Designing a minibinder against a Novosphingobium gamma-glutamylcyclotransferase

The site on this gamma-glutamylcyclotransferase from Novosphingobium posed a mixed chemical problem. An alanine-rich helix offered only small side chains to grip, while the aspartates and glutamates around it would be costly to strip of water.

Target sequence: MRFFLYGTLLAGSGNGVATDLHRKLAPGSPAEARGSLFAVPDPDGWYPALMHDPEGGPVRGVMHETLPPFSEADLAALDAYEGADYVRAEIPVEDGGLTFMAHAWVWAGALPSGAEPVPDGDFAAFLMRRGLRGFGFAG

Starting minibinder, 81 residues: SPDFFIAALFRLLRRFERRRTMGNAERTYAKLQRLLEVLEKNRDRMPEDTADRLISALRGRLERIRRALEEFRRQEEERSQ

Backbone model:
């Protein structure tokens, strides 16, 4: 199974769920999706909202294959962890001029008040530039 | 190393303290109901006492969300009068 990660589930994010998830993923390959990226503030840290749009701008992330076993239960737990603001969809992702279909958690509704655009599509860089913590940092 | 499914469930269950809108609560309920169904099908992947605790915790959370949804509906009905 193939995932496109672009936010707090990236390797090295400091998110505890990400740490556990990456034990079940093969090494990643840098990749890009199409759409608009926003950063959403929260008391527990910032998290990203990908508005998928095939005609949109670049959104930077990492593509991973799952390592066996990756079960229906693992997937259901991850879907529930991502919560009600996201829906999992297969979207086209580009790597080195090639297109792959990958599962990504994309924003499901209206953006909350205080959401900020991330024009370069790089959520990790947004956090670094601003000195911000991502959602679920250290736990 | 712990199974990701189990670890993610424990982290999810510790995190339930967020405020909810009606739409958010409805989507959360659907995702947790699916998770409960999958957990029940996969009880044999974990020790029996662990499965029972997780199932009980998920059912408790689903019940609290169901009550919250009933309260949202009651408030909406009152605003329509």
């Amino acid at each position: 199974m193939r995932f496109f990660l672009y936010g707090t589930l990236l390797a090295g994010s400091g998110n505890g769920v990400a740490t556990d998830l990456h034990r079940k993923l093969a090494p990643g390959s840098p990749a890009e999706a199409r759409g608009s990226l926003f950063a959403v503030p929260d008391p527990d840290g910032w998290y990203p909202a990908l508005m998928h749009d095939p005609e949109g701008g670049p959104v930077r992330g990492v593509m991973h294959e799952t390592l066996p076993p990756f079960s229906e239960a693992d997937l259901a737990a991850l879907d529930a962890y991502e919560g009600a603001d996201y829906v999992r969809a297969e979207i086209p992702v580009e790597d080195g001029g090639l297109t792959f279909m990958a599962h990504a958690w994309v924003w499901a509704g209206a953006l909350p008040s205080g959401a900020e655009p991330v024009p370069d599509g790089d959520f990790a860089a947004f956090l670094m530039r601003r000195g911000l913590r991502g959602f679920g940092f250290a736990g | 190393s712990p199974d990701f499914f189990i670890a993610a469930l424990f982290r999810l269950l510790r995190r339930f303290e967020r405020r909810r809108t009606m739409g958010n609560a409805e989507r959360t309920y659907a995702k947790l109901q699916r998770l409960l169904e999958v957990l029940e099908k996969n009880r044999d992947r974990m020790p029996e006492d662990t499965a029972d605790r997780l199932i009980s915790a998920l059912r408790g959370r689903l019940e609290r969300i169901r009550r919250a949804l009933e309260e949202f509906r009651r408030q909406e009905e009152e605003r329509s009068q």

All structures and effects on binding were computed rather than measured. Each round was built on, and compared with, the best design so far, called the parent sequence.

1. L12F/R15E changed the binder's first helix, where Leu12 lay against target Ala80, and Arg15 touched target Phe135 and hydrogen-bonded to the Tyr81 backbone. Predicted affinity fell. The variant could not be placed reliably; a carboxylate facing an acidic surface was a plausible cause, though the larger ring might also have interfered.

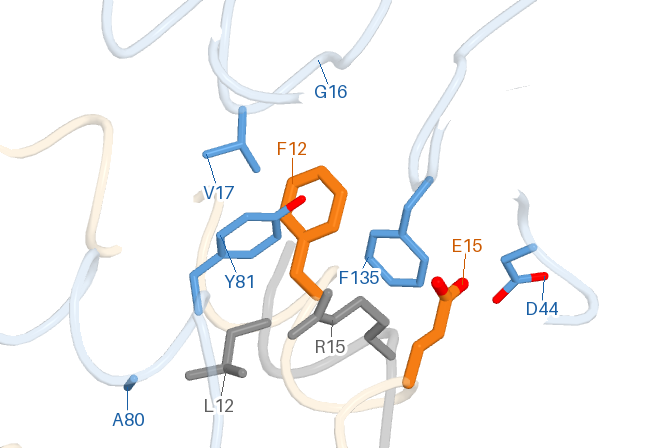
L12F/R15E near target Ala80, Tyr81 and Phe135, with old side chains gray, new ones orange and target residues blue. Each close-up shows one of several predicted models, with close polar atoms joined by dashes; the text follows the consensus of the predictions, so the two can differ.

2. N24D/V38I altered the second helix, where Asn24 met target Ala84 and Val38 met target Glu72 and Ala73. The predicted effect was negative, and the binding mode became uncertain. Either added negative charge or crowding at position 38 could have been responsible.

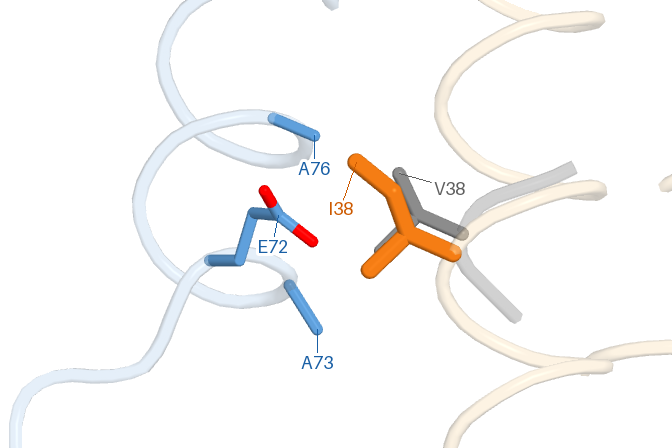
V38I beside target Glu72, Ala73 and Ala76.

3. R11N/N24T replaced an arginine that paired with target Asp20 and touched Gly16 and Val17, along with the asparagine over target Ala84. Predicted affinity rose sharply, and this became the parent sequence. The binder shifted: Asn11 hydrogen-bonded to the target's Tyr81 backbone and nestled against Tyr81 and Phe135, while Thr24 stayed on Ala84. Binder Ala8 also reached target Ala77 and Tyr81. The shorter side chain at 11 may have allowed closer seating, although neither substitution was tested alone.

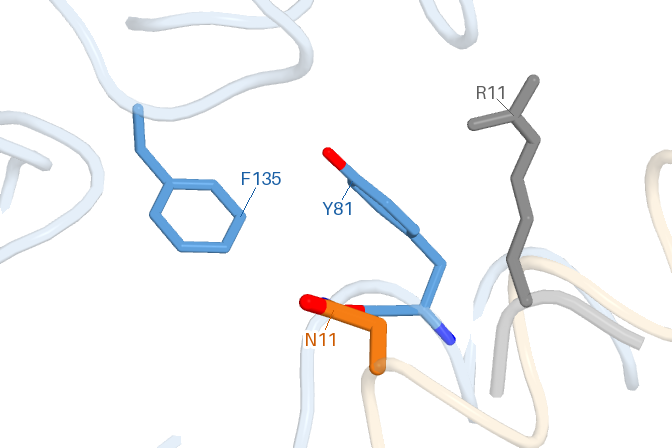
R11N near target Tyr81 and Phe135, with the old binder superimposed on the new pose.

4. R34A/M46Y changed an arginine salt-bridged to target Glu72 and a loop methionine with no lasting target contact. The pair was expected to reduce affinity greatly. No dependable complex emerged, perhaps because the ion pair was gone or the tyrosine disturbed the binder's loop.

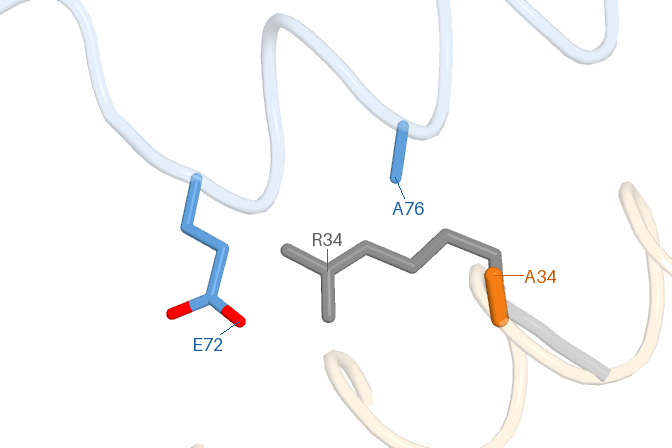
R34A with target Glu72 and Ala76.

5. In R14W/V38R, the outgoing Arg14 had paired with target Asp44, and Val38 had rested on target Glu72, Ala73 and Ala76. Predicted affinity fell steeply, leaving the arrangement unresolved. Tryptophan could not supply a salt bridge, and a long arginine may have fitted poorly over the alanines despite the nearby glutamate.

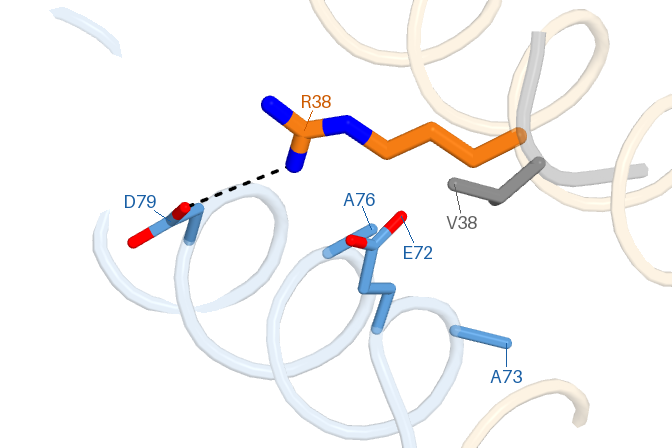
V38R near target Glu72, Ala73, Ala76 and Asp79.

6. F4M/R18K replaced Phe4, which contacted target Val17, Ala77 and Leu78, and Arg18, which bridged target Asp42 and Asp44 and touched Pro43. Predicted affinity was essentially unchanged, so the parent sequence stayed. Met4 still reached Ala77 and Leu78, and Lys18 kept both salt bridges, suggesting that the main chemistry had survived.

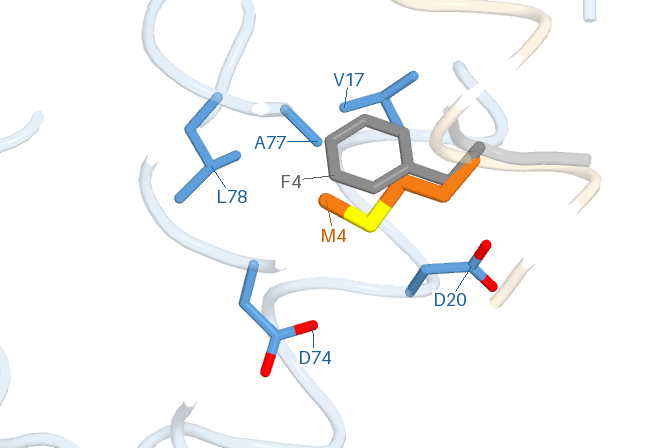
F4M among target Val17, Ala77 and Leu78.

7. F5L/T24A/L35Y/K41E spanned two helices. On the target, binder Phe5 had grazed Ala77, Thr24 had met Ala84, Leu35 had covered Ala76 and Ala80, and Lys41 had paired with Glu72. The predicted effect was strongly negative. With no trustworthy structure to inspect, charge repulsion at 41 and excess bulk at 35 were only suspects.

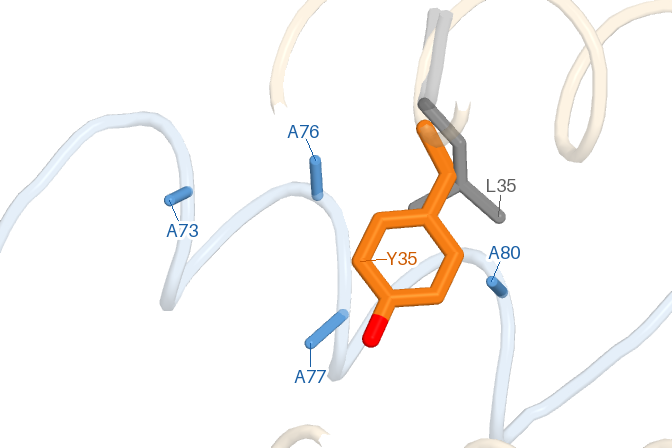
L35Y over target Ala73, Ala76, Ala77 and Ala80.

8. R14M/R15W/R34M/L35P removed arginines paired with target Asp44, Asp85 and Glu72, respectively, and the leucine over target Ala76 and Ala80. Binder Arg15 had also engaged target Tyr47, Glu82 and Phe135. A large fall in predicted affinity followed, with no settled binding mode. Lost charge pairing and a helix-breaking proline could each have done the damage.

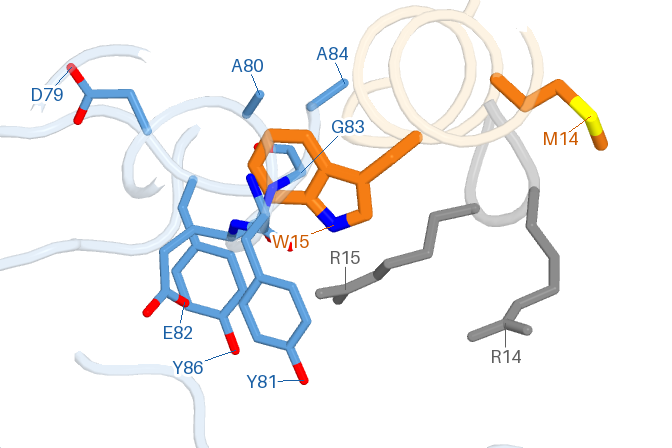
R14M/R15W near target Tyr81, Glu82 and Gly83, with the variant overlaid on the earlier pose.

9. R15Q/K31R changed that same well-connected Arg15, plus a lysine that hydrogen-bonded to the target backbone at Asp79, Gly83 and Tyr86. Predicted affinity dropped. Arg31 preserved those bonds, whereas Gln15 held only the target's Glu82 backbone and lost Tyr47, Asp85 and Phe135. That made position 15 the likelier source of the loss.

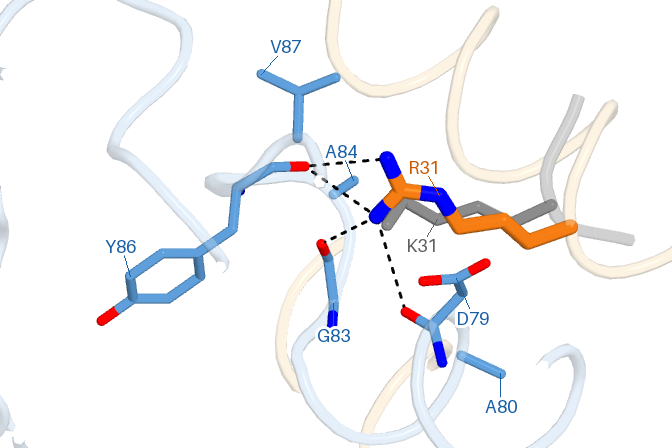
K31R beside target Asp79, Ala80, Gly83 and Tyr86.

10. F4M/A8G exchanged the phenylalanine against target Val17, Ala77 and Leu78 and the alanine against target Ala77 and Tyr81. This pair was expected to enhance affinity and was carried forward. Met4 contacted target Asp20, Asp74, Ala77 and Leu78, Gly8 only skimmed the surface, and binder Ser1 gained a backbone hydrogen bond to target Asp74. Removing the methyl group may have let the helix settle around the flexible methionine, since F4M had brought no gain alongside R18K.

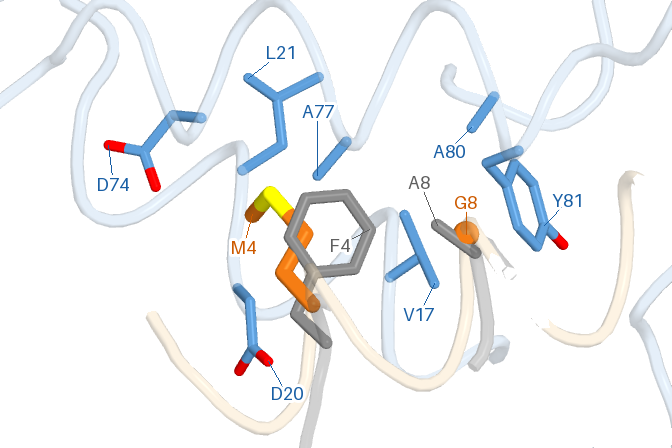
F4M/A8G near target Asp20, Asp74, Ala77 and Tyr81.

11. M4Y/R19E/R34S/V38H replaced the new methionine, a loop arginine paired with target Asp85, and two residues touching target Ala76. Predicted affinity fell heavily, and the contacts could not be assigned. Glutamate near Asp85 was probably repulsive, though the other substitutions could have contributed.

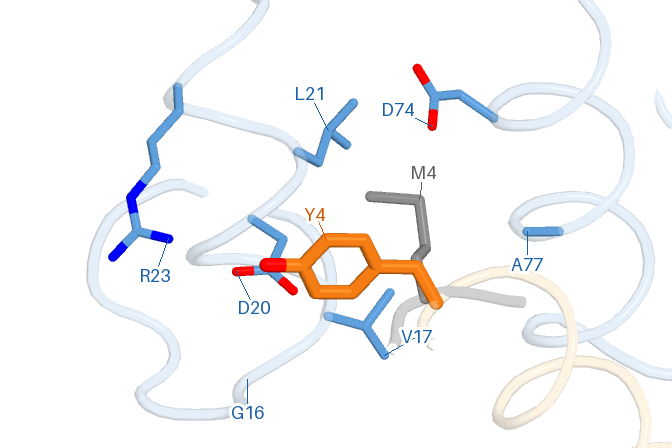
M4Y near target Val17, Asp20 and Asp74, with the variant overlaid on the earlier pose.

12. F5Y/R14A altered Phe5, in slight contact with target Ala77, and Arg14, the partner of target Asp44. The predicted effect was negative. Tyr5 found target Ala73, but Ala14 made no persistent contact, so the lost salt bridge probably outweighed any new packing.

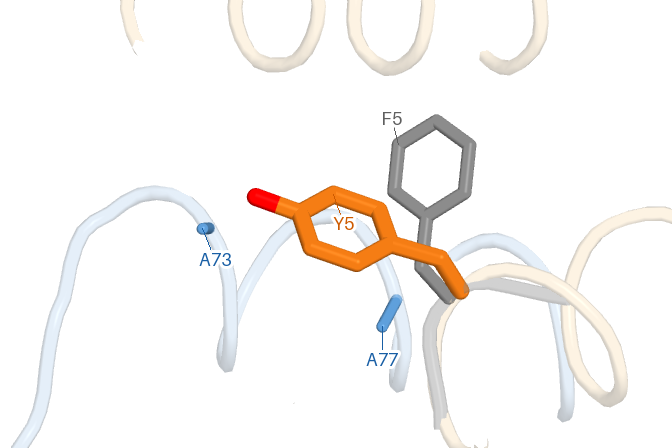
F5Y beside target Ala73 and Ala77.

13. F5L/L9Y/E40L/I65V involved peripheral residues: Phe5 and Leu9 brushed target Ala77 and Ala80, respectively, while Glu40 and Ile65 had no stable target contact. Predicted affinity rose, and all four entered the parent sequence. Leu5 sat more fully against Ala77, Tyr9 remained marginal, and the other two stayed off the interface. The contacts explained little, though a better fit at 5 or one less negative charge might have helped.

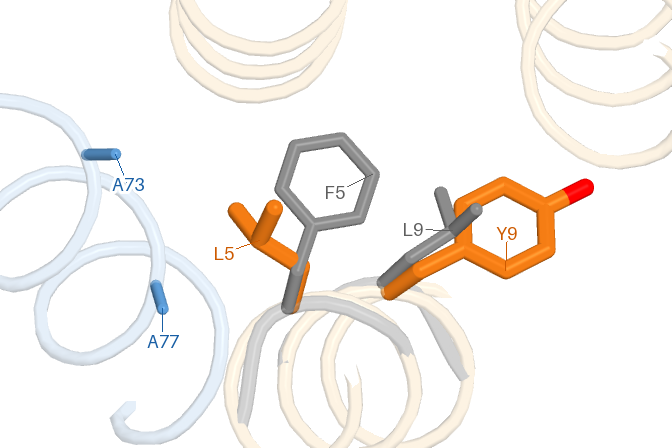
F5L/L9Y with target Ala73 and Ala77.

14. D3L/R14I replaced Asp3, which just reached target Asp20, and Arg14, which by now bridged target Asp42 and Asp44 and leaned on Phe135. Affinity was predicted to fall. Leu3 stayed marginal, Ile14 lost hold of the target, and binder Arg15 and Arg18 lost packing against target Tyr47 and Pro43. As with alanine in round 12, a nonpolar residue at 14 apparently could not serve the acidic loop.

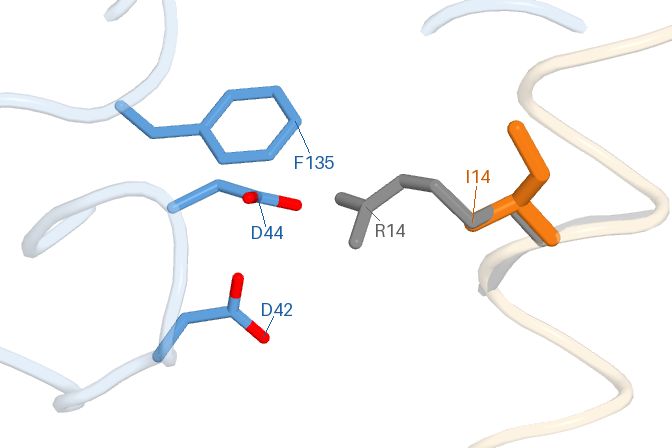
R14I facing target Asp42, Asp44 and Phe135.

15. R19I/K41H changed the salt-bridge partners of target Asp85 and Glu72, respectively. The predicted effect was large and negative. The binder's placement was unclear, but isoleucine and a mostly neutral histidine would presumably have sacrificed both ion pairs.

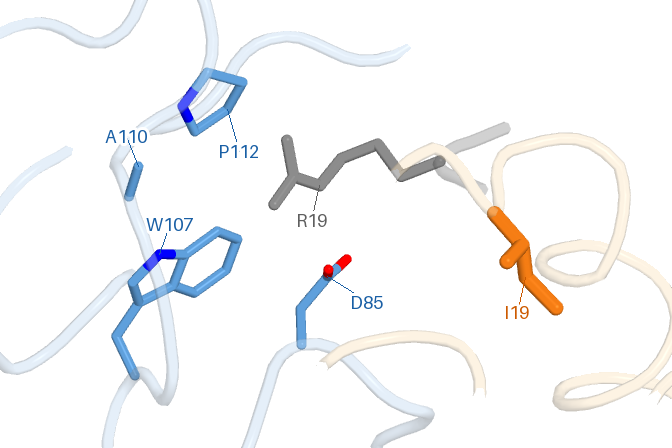
R19I near target Asp85, Trp107 and Pro112.

16. N11S/R27H/R34K/V38R replaced Asn11 and Arg27, hydrogen-bonded to the target backbone at Tyr81 and Ala84, respectively, and Arg34 and Val38, both contacting target Glu72. These substitutions were expected to reduce affinity severely. No reliable geometry resulted; the shorter serine and histidine may have missed their backbone partners, and V38R had also featured in the loss in round 5.

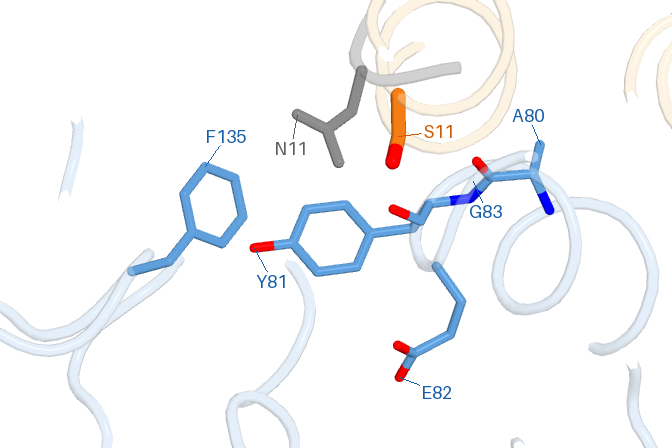
N11S near target Tyr81 and Phe135, with the variant overlaid on the earlier pose.

17. N11I/R19L put aliphatic residues in place of the asparagine at target Tyr81 and Phe135 and the arginine at target Asp85. Predicted affinity plunged, and the interface was left undefined. Neither new side chain could form a hydrogen bond or salt bridge, which probably mattered more than the added hydrophobic surface.

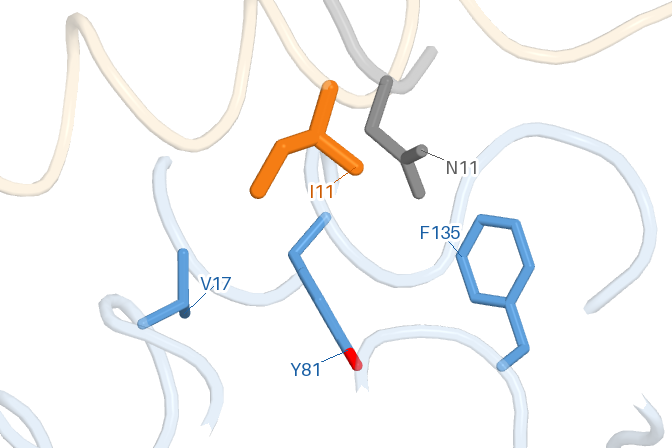
N11I among target Val17, Tyr81 and Phe135.

18. R18K/K31H changed the arginine at target Asp42, Pro43 and Asp44 and the lysine bonded to the target backbone at Asp79, Gly83 and Tyr86. Predicted affinity declined. Lys18 again kept both salt bridges, but His31 merely touched Asp79, and new contacts from binder Arg19 and Arg34 did not compensate. Histidine probably lacked the reach and charge that had let both lysine and arginine engage that backbone.

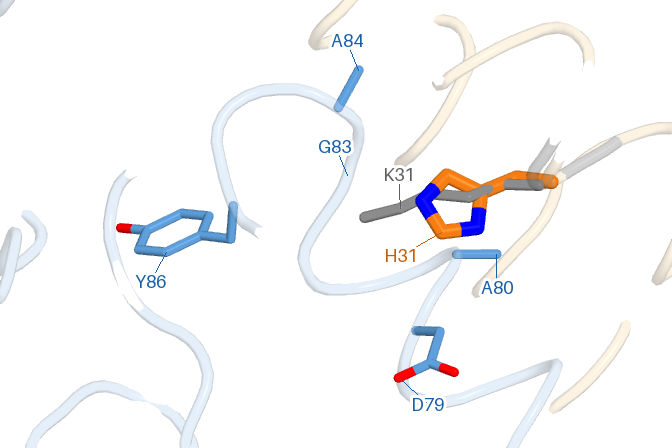
K31H beside target Asp79, Gly83 and Tyr86.

The best design came from round 13. It carried F4M/F5L/A8G/L9Y/R11N/N24T/E40L/I65V, with a confidently modelled interface and a predicted affinity far above that of the start.

Final sequence: SPDMLIAGYFNLLRRFERRRTMGTAERTYAKLQRLLEVLLKNRDRMPEDTADRLISALRGRLERVRRALEEFRRQEEERSQ

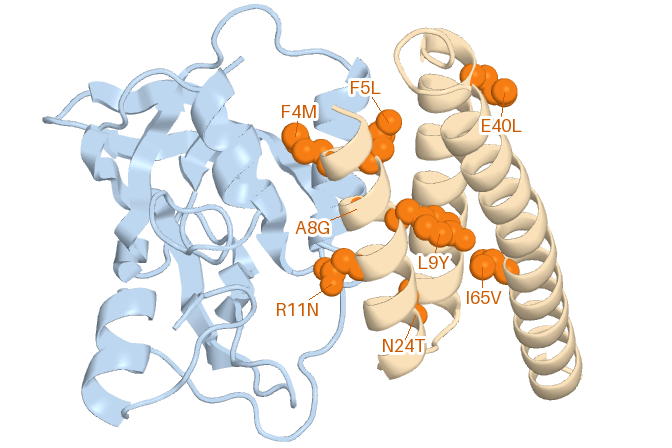
The final complex, with the target pale blue, the binder pale orange and side chains that differ from the start as orange spheres.

Overall, the predictions favored a binder that met the target's acids with positive charges: Arg14 and Arg18 at Asp42 and Asp44, Arg19 at Asp85, and Arg34 and Lys41 at Glu72. Lysine appeared adequate at 18. They also favored hydrogen bonds to the target backbone from binder Asn11, Arg27 and a long cation at 31, with Arg15 lying against target Tyr47.

Over the target's alanine-rich helix, the preferred binder residues were aliphatic or small: Met4, Leu5, Gly8, Leu12, Leu35 and Val38. Predicted affinity fell in variants that added acids, removed the cations named above, swapped out Asn11, or put bulkier residues at 12, 35 or 38. Because substitutions always came in groups, these preferences for individual positions remained inferences.